Redesigning a three-stranded minibinder against a bacterial hydrolase-like protein

The target is a KANL3/Tex30 alpha/beta hydrolase-like domain-containing protein from Bacteria, and the sequence used here may be one domain of it. The structures and binding outcomes described below all come from computer models; none has been measured in a laboratory.

Target sequence: MIGELGSDGLVIGGKSMGGRMASLVADECEVAGLVCLGYPFHPPAKPEKTRTEHLAGLVTPTLVVQGDRDRFGTPEEVAGYELSGSIHVHWIPDGDHDLVPRKRSGRTAEQNWVEATEEILGFLNRIVG

The starting design is a minibinder of 63 residues.

Starting sequence: MTDEEIAALLRRTVLGKIARLAGIDPDDPRNASRFSSESSDDYVLVTLEGDDGMSFAVLLRRR

The predicted pose of the binder on its target:
């Protein structure tokens, strides 16, 4: 069915758990790319309960756009995970789970969303562009 | 294929697999309003709205 469309132009993704669910079917569906906004690497209160096992073998080119203050996975935590070489994590400065920065950071939510959008567009151009 | 036919196929295949994983039966008419599509000369996009702010998307880029 999906092979009739040719999957080389097909990209899937989602926000938070939506991105995780998309990541679980990406390789099976042979899509050209996956975009996750705020991947929920673990519950905020339970960092040992990771949701990363399938990511180690993921072959689909993947962009994760993540706030560096995201309680679902910080840069320090993610640096210790075994992630496939097909996965690139872009860290949005001072962004929380919704990429919203603190006022004292000097950044705005709009600036963070523009940066996220630019990263996503660049990724899409590289893989289907 | 028409844009509507492409969107229906994406909904039945990739997005349907994601919906079932999220506990959303894509064949249940009560969930029809969670799906939406849009298209242009360059793409067909189908989205699915889950619960609690979850969202999913499938984009087919045309070449």
């Amino acid at each position: 069915m999906i092979g009739e469309l040719g999957s080389d132009g097909l990209v899937i993704g989602g926000k938070s758990m939506g991105g995780r669910m998309a990541s679980l079917v990406a390789d099976e569906c042979e899509v050209a790319g996956l975009v996750c906004l705020g991947y929920p690497f673990h519950p905020p209160a339970k960092p040992e309960k990771t949701r990363t096992e399938h990511l180690a073998g993921l072959v689909t080119p993947t962009l994760v756009v993540q706030g560096d203050r995201d309680r679902f996975g910080t840069p320090e935590e993610v640096a210790g995970y075994e992630l496939s070489g097909s996965i690139h994590v872009h860290w949005i400065p001072d962004g929380d789970h919704d990429l919203v920065p603190r006022k004292r950071s000097g950044r705005t939510a709009e600036q963070n969303w523009v940066e996220a959008t630019e990263e996503i567009l660049g990724f899409l151009n590289r893989i289907v562009g | 294929m028409t844009d509507e036919e492409i969107a229906a196929l994406l909904r039945r295949t990739v997005l349907g697999k994601i919906a079932r994983l999220a506990g959303i039966d894509p064949d249940d008419p009560r969930n029809a309003s969670r799906f939406s599509s849009e298209s242009s000369d360059d793409y067909v996009l189908v989205t699915l709205e889950g619960d609690d702010g979850m969202s999913f998307a499938v984009l087919l880029r045309r070449r």

In the model, this binder holds the target with two elements: its first helix and its third strand. The helix lies over a mostly greasy surface. Binder Leu9 and Leu10 rest against target Leu5, Ile18 settles among target Met21, Ala22 and Val25, and Leu21 covers target Met21 and Leu24. Between them, binder Lys17 forms a salt bridge with target Glu28. The third strand runs along a target strand, joined to it by backbone hydrogen bonds from binder Ser55, Ala57, Leu59 and Arg61 to target Lys15, Gly13, Val11 and Gly9. Each step below changes one or two residues of the best design so far, called the template, and compares the outcome with it.

Step 1. Would glutamate in place of Leu10 tighten or loosen the grip on the target?
Result: Loosen it, according to the prediction. Leu10 is on the first helix, where its greasy side chain meets target Leu5. With glutamate there, the model gives no dependable placement for the new side chain. A likely reason is that a charged group gains little from a leucine neighbour. The template keeps Leu10.

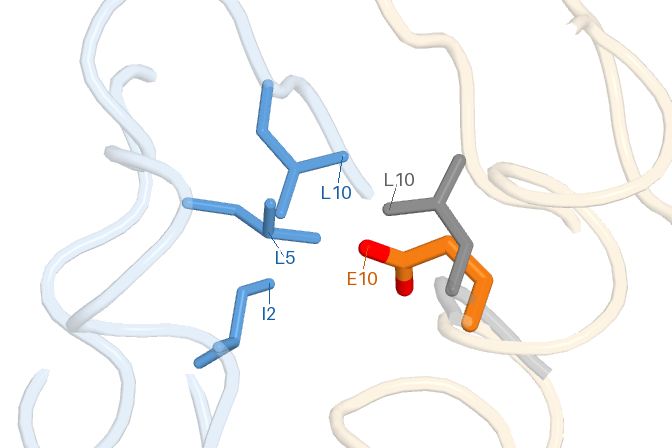
Glutamate (orange) in place of Leu10 (gray), with target residues Ile2, Leu5 and Leu10 in blue. Here and below, any dashes link polar atoms that lie close in one sampled model; the text goes by what most predictions agree on, which may be fewer bonds.

Step 2. Which direction does the affinity for the target move with valine in place of Leu10?
Result: Downward, in the model's estimate. This mutation keeps the position greasy but shortens the side chain that met target Leu5. Again the new residue has no placement that can be trusted. Valine's smaller size probably leaves it less to offer here, so being greasy may not be enough. Leu10 stays in the template.

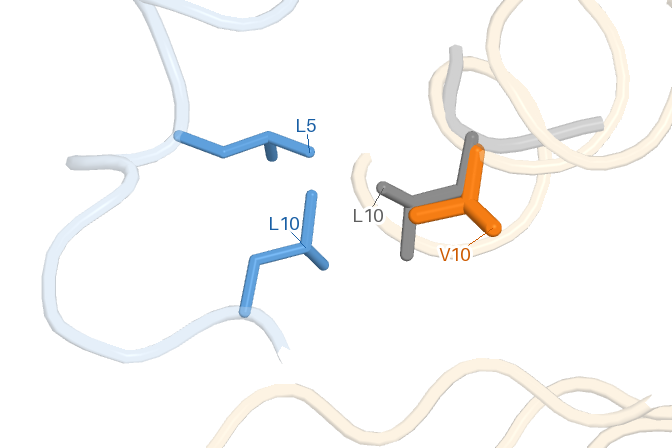
Valine in place of Leu10, with target residues Leu5 and Leu10.

Step 3. Does tyrosine in place of Arg61 make this binder a better binder?
Result: No, it is predicted to be no different. Arg61 is on the third strand, where its backbone hydrogen-bonds to the backbone of target Gly9 and its side chain lies against target Val128. Tyrosine keeps both contacts, which fits the level outcome. Arginine's charge seems to matter little here. The template is unchanged.

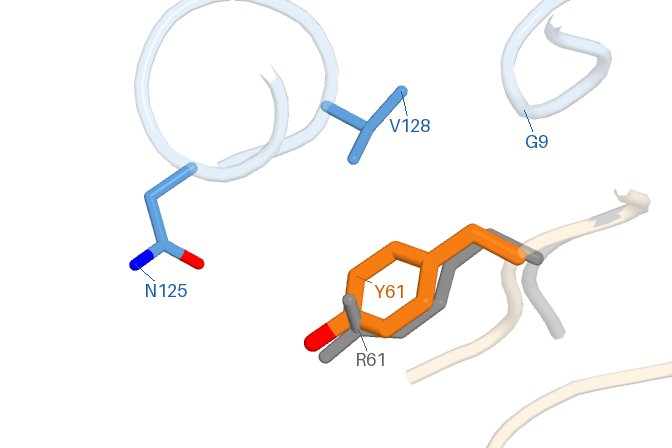
Tyrosine in place of Arg61, with target residues Gly9, Asn125 and Val128.

Step 4. Would valine in place of Lys17, together with leucine in place of Met54, tighten or loosen the grip?
Result: Loosen it, the model predicts. Lys17, on the helix, has a salt bridge with target Glu28 and also touches Cys29. Met54, on the third strand, leans on target Met17. Neither replacement is placed with confidence. Valine has no charge to offer Glu28, which may contribute, but the two mutations came together and the loss can't be assigned to either. Both are dropped.

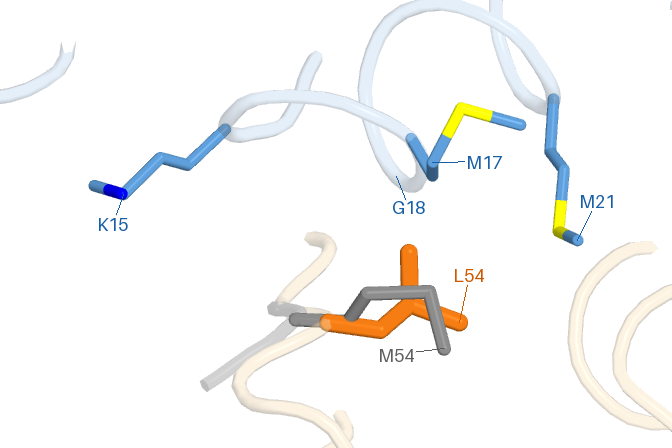
Leucine in place of Met54, with target residues Lys15, Met17, Gly18 and Met21.

Step 5. Which direction does the affinity move with methionine in place of Leu9?
Result: Nowhere; it is predicted to stay put. Leu9 sits on the helix against target Leu5, and methionine, also greasy and of similar size, makes the same contact. Neighbouring binder Leu10 loses its own touch on Leu5, yet the overall prediction doesn't move. Leu9 remains in the template.

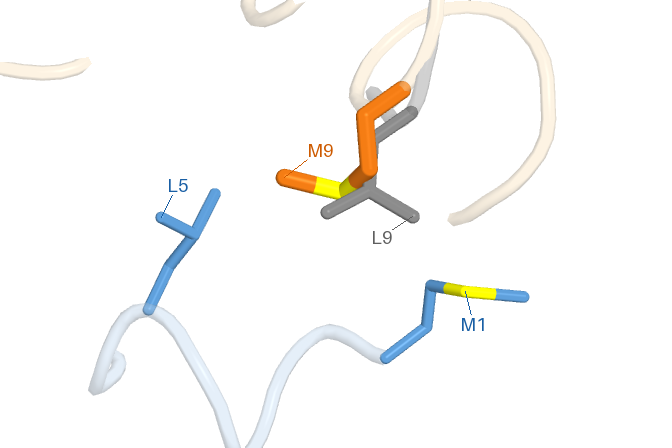
Methionine in place of Leu9, with target residues Met1 and Leu5.

Step 6. Does asparagine in place of Arg63 make this a better binder?
Result: No, the computed outcome is about the same. Arg63 is the last residue of the binder, in a loop. Its side chain hydrogen-bonds to the backbone of target Val128 and also rests against that residue. The shorter asparagine holds no lasting contact with the target. Since losing both interactions changes so little, they probably contribute little to the predicted binding. Arg63 stays.

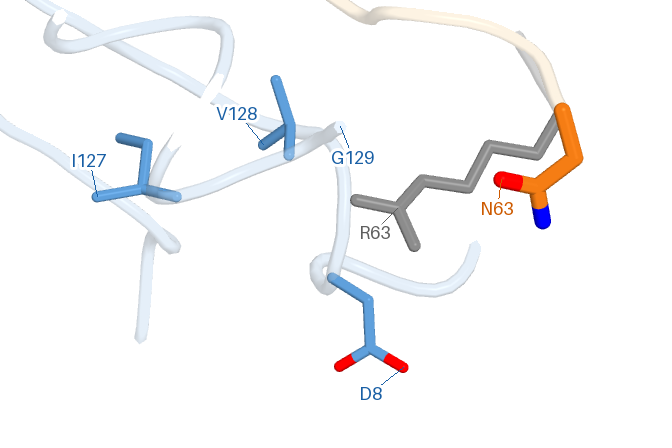
Asparagine in place of Arg63, with target residues Asp8, Ile127, Val128 and Gly129.

Step 7. Would tryptophan in place of Leu21 tighten or loosen the grip on the target?
Result: Loosen it, by prediction. Leu21 lies toward the end of the helix and covers target Met21 and Leu24. Tryptophan is greasy too, but much larger, and the model can't place it reliably. The extra bulk may simply not fit where leucine did. The template keeps Leu21.

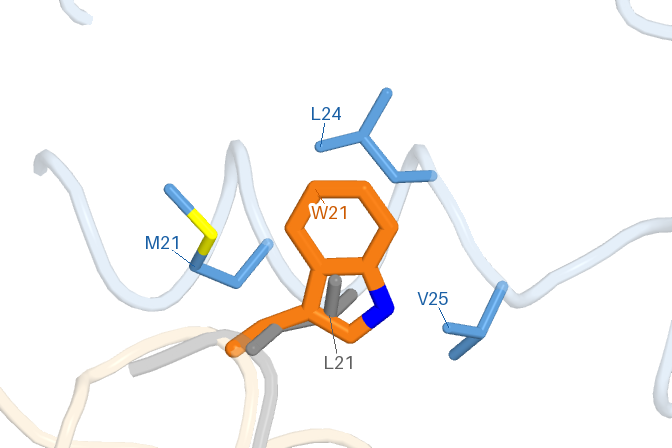
Tryptophan in place of Leu21, with target residues Met21, Leu24 and Val25.

Step 8. Which direction does the affinity move with glutamate in place of Lys17 and isoleucine in place of Leu60?
Result: Downward, on the model's reckoning. Lys17 is the helix residue paired with target Glu28, while Leu60, on the third strand, touches target Gly9 and Leu10. Neither new side chain has a trustworthy position. Glutamate would put a negative charge near the target's own negative Glu28, a plausible source of trouble, but isoleucine's share can't be separated out. The template keeps Lys17 and Leu60.

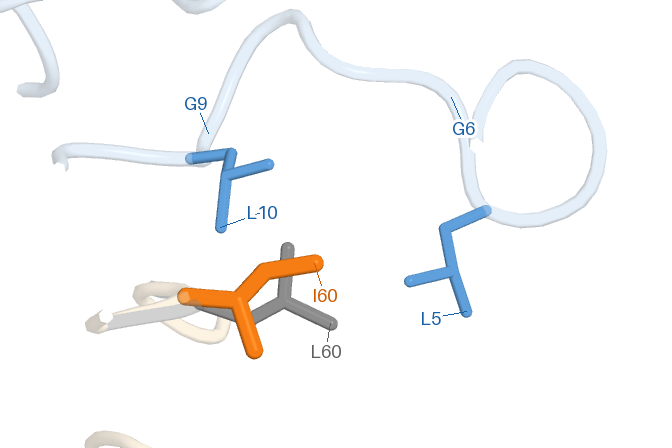
Isoleucine in place of Leu60, with target residues Leu5, Gly6, Gly9 and Leu10.

Step 9. Does phenylalanine in place of Lys17 make this binder a better binder?
Result: No, a worse one, the model predicts. This time the position is changed on its own. Lysine's salt bridge with target Glu28 and its contact with Cys29 give way to an aromatic ring whose placement is uncertain. Phenylalanine has no charge with which to answer Glu28, and that is the likeliest reason for the drop. Lys17 stays.

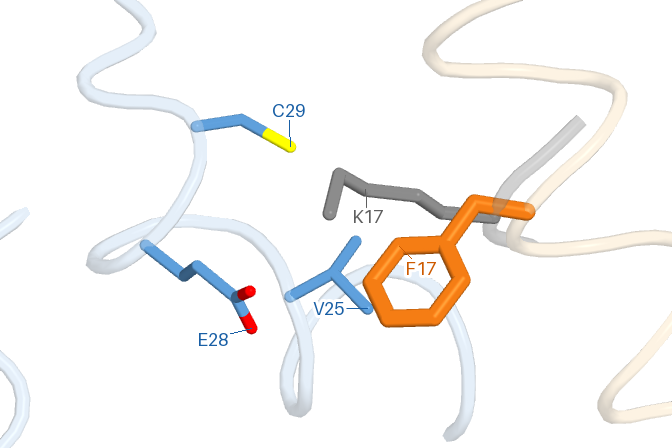
Phenylalanine in place of Lys17, with target residues Val25, Glu28 and Cys29.

Step 10. Would histidine in place of Leu60 tighten or loosen the grip on the target?
Result: Tighten it, by prediction. On the third strand, Leu60 touches target Gly9 and Leu10; histidine touches Leu5 and Leu10 instead. Elsewhere, binder Ile6 now reaches target Leu5 and Thr13 reaches Ile2, while Val58 lets go of Leu10. Histidine's aromatic ring can rest against leucine side chains, which may be part of the gain. His60 is carried forward in a new template.

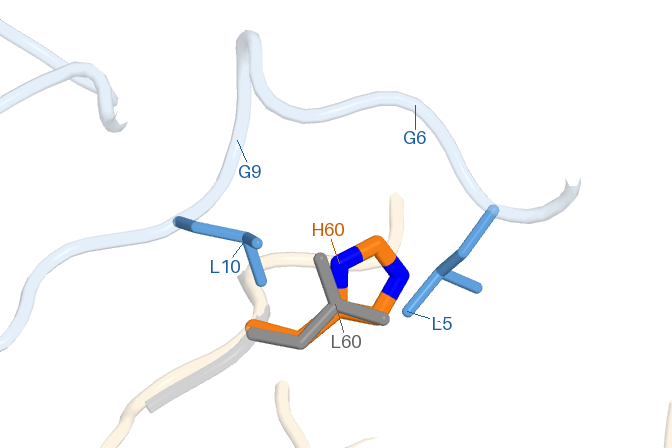
Histidine in place of Leu60, with target residues Leu5, Gly6, Gly9 and Leu10.

Step 11. Which direction does the affinity move with proline in place of Ser55?
Result: Upward, according to the model. Ser55 is on the third strand, its backbone hydrogen-bonded to the backbone of target Lys15. Proline gives up that bond and rests against target Gly18, and the whole binder settles a little differently. Binder Asp52 gains a backbone hydrogen bond with Gly18, and Val14 meets target Ile12, but Phe56 loses Gly18 and Met21. With contacts both won and lost, the list doesn't explain the improvement. Pro55 joins His60 in the template.

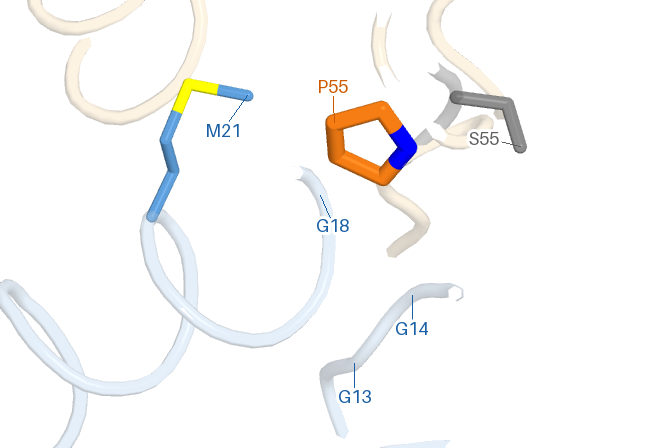
Proline in place of Ser55, the old binder laid onto the new pose, with target residues Gly13, Gly14, Gly18 and Met21.

Step 12. Does methionine in place of Phe56 make this a better binder?
Result: Yes, it is predicted to. In the current template, Phe56 lies on the third strand against target Ile12, Gly13 and Gly14, with a backbone hydrogen bond to Gly13. Methionine touches Gly18 instead, and the binder shifts again. The backbone of Pro55 now bonds with that of target Lys15, Ile18 meets Ile12 and Met54 meets Met17, though Lys17 loses its packing against Glu28. Methionine's slimmer, flexible chain may allow this closer strand pairing. Met56 is carried forward.

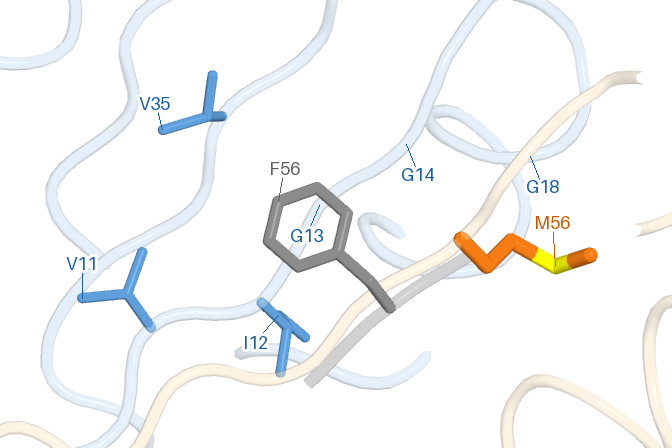
Methionine in place of Phe56, with target residues Val11, Ile12, Gly13, Gly14, Gly18 and Val35.

Step 13. Would glutamine in place of Met54 tighten or loosen the grip on the target?
Result: Neither, likely, in the model's view. Met54, on the third strand, touches target Ser16 and Met17. Glutamine keeps Ser16 but loses Met17, and binder Leu21 loses target Met21. The polar side chain seems to be tolerated beside Ser16, so a greasy residue doesn't look essential. Met54 stays in the template.

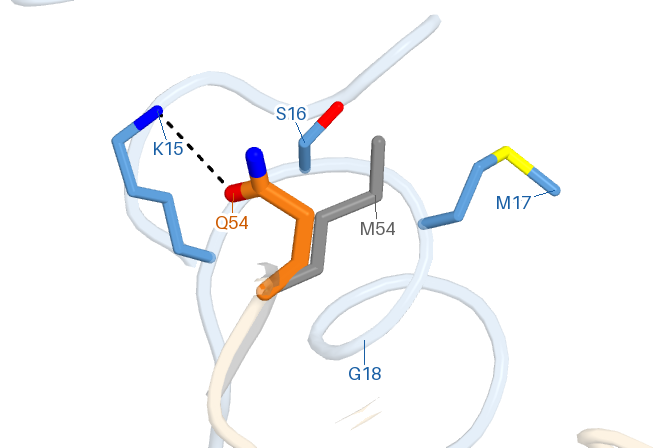
Glutamine in place of Met54, with target residues Lys15, Ser16, Met17 and Gly18.

Step 14. Which direction does the affinity move with phenylalanine in place of Leu10 and isoleucine in place of Val14?
Result: Downward, and by a large margin in the prediction. Both residues are on the helix. Phenylalanine keeps the contacts with target Leu5 and Leu10, and isoleucine keeps Ile2 and Cys29 while adding Ile12. Elsewhere, binder Ile18 loses Ile12 and Met54 loses Met17. Those losses look too small to account for so large a drop. Added bulk may be to blame, but the pair can't be split. Both mutations are dropped.

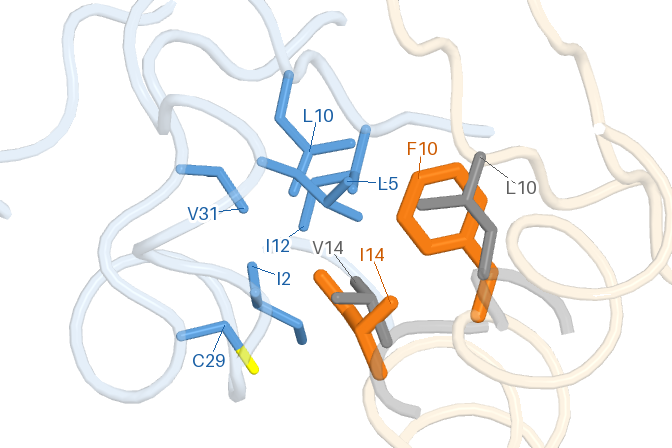
Isoleucine in place of Val14 and phenylalanine in place of Leu10, with target residues Ile2, Leu5, Leu10, Ile12, Cys29 and Val31.

Step 15. Does glutamate in place of Leu9, together with aspartate in place of Met54, make this binder a better binder?
Result: Yes, the model expects it to. Glu9, on the helix, still lies against target Leu5. On the strand, Asp54 has only light contact with target Lys15, Ser16, Met17 and Gly18, where methionine had rested on Ser16 and Met17. Binder Lys17 gains packing against Val25 and Glu28, while Leu59 loses Leu124. Aspartate's negative charge near positive Lys15 may help, but neither mutation was tried alone. Both enter the template.

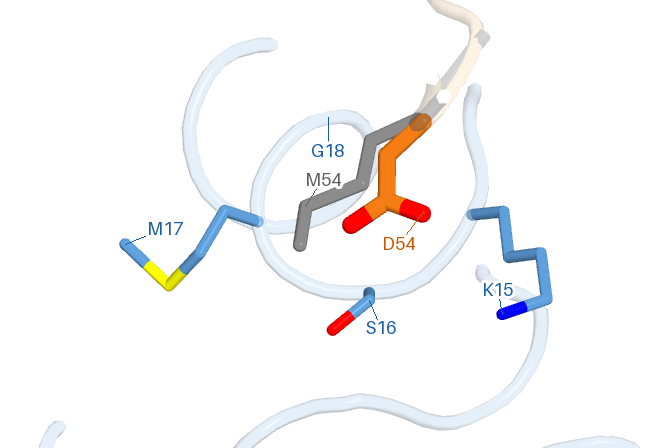
Aspartate in place of Met54, with target residues Lys15, Ser16, Met17 and Gly18.

Step 16. Would proline in place of Ser33 tighten or loosen the grip on the target?
Result: Neither, likely, by the model's estimate. Ser33 belongs to the second helix, away from the interface, and neither serine nor proline has a lasting contact with the target. A level outcome is what that distance would suggest. Ser33 remains.

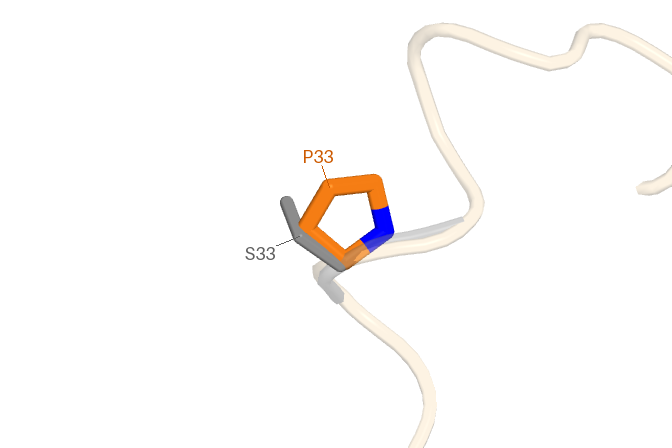
Proline in place of Ser33, with no target residue close enough to be drawn.

Step 17. Which direction does the affinity move with threonine in place of Pro55?
Result: Nowhere; the prediction stays level. Pro55 has a backbone hydrogen bond with target Lys15 and also rests against that residue. Threonine keeps the bond but not the packing. Binder Asp54 gains target Met17, and His60 loses Leu5. The retained backbone bond may be what keeps the two designs level. Pro55 stays.

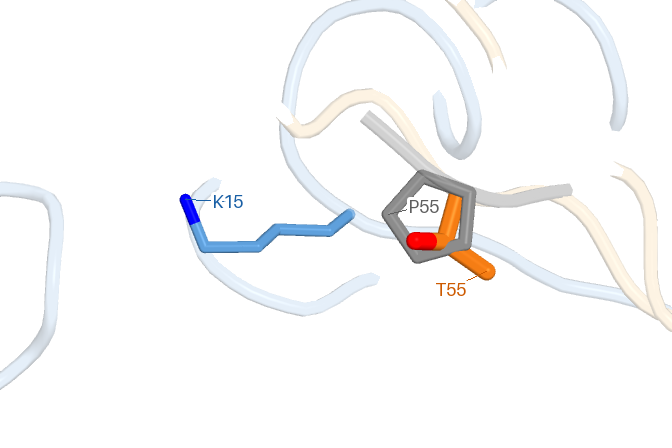
Threonine in place of Pro55, with target residue Lys15.

The best design is therefore the template from step 15, with five mutations relative to the start: Glu9, Asp54, Pro55, Met56 and His60. It is predicted to bind far better than the starting design, and its modelled interface is confident.

Final sequence: MTDEEIAAELRRTVLGKIARLAGIDPDDPRNASRFSSESSDDYVLVTLEGDDGDPMAVLHRRR

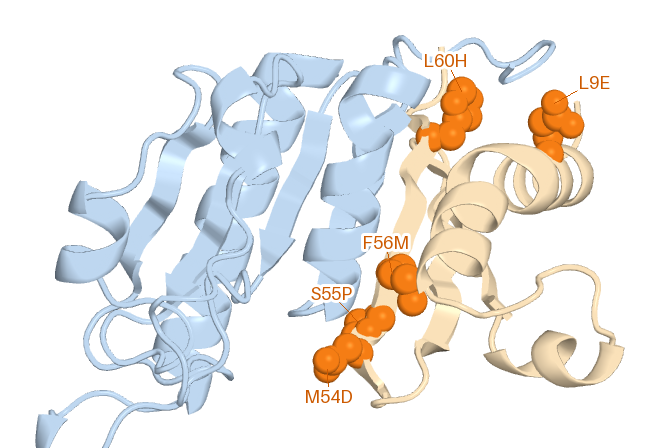
The whole final complex, target in pale blue and binder in pale orange, with the side chains that differ from the start shown as orange spheres.

What does this target want from a binder? The predictions favor a helix with a greasy face. Leucine at position 10 meets target Leu5 and Leu10, and both glutamate and the shorter valine do worse there; phenylalanine failed only alongside a second mutation, so its own effect is open. Ile18 and Leu21 cover the target's greasy helix surface around Met21, and tryptophan is too much to ask at position 21. Position 17 calls for a positive charge to meet target Glu28. Phenylalanine alone does worse, and valine and glutamate each sat in a losing pair.

Along the strand, the backbone bonds from positions 55, 57, 59 and 61 to target Lys15, Gly13, Val11 and Gly9 tie the two proteins together. The predictions favor proline over serine at 55, with threonine as good as proline, then methionine over phenylalanine at 56 and histidine over leucine at 60. Position 54 accepts polar glutamine, and aspartate there belongs to a winning pair, as does glutamate at 9, so the credit for each remains unsettled. Positions 33, 61 and 63 tolerated the one change each was given, which makes them reasonable places to adjust other properties. The things to avoid are a charge or a shortened side chain at position 10, an oversized ring at 21, and the loss of lysine at 17.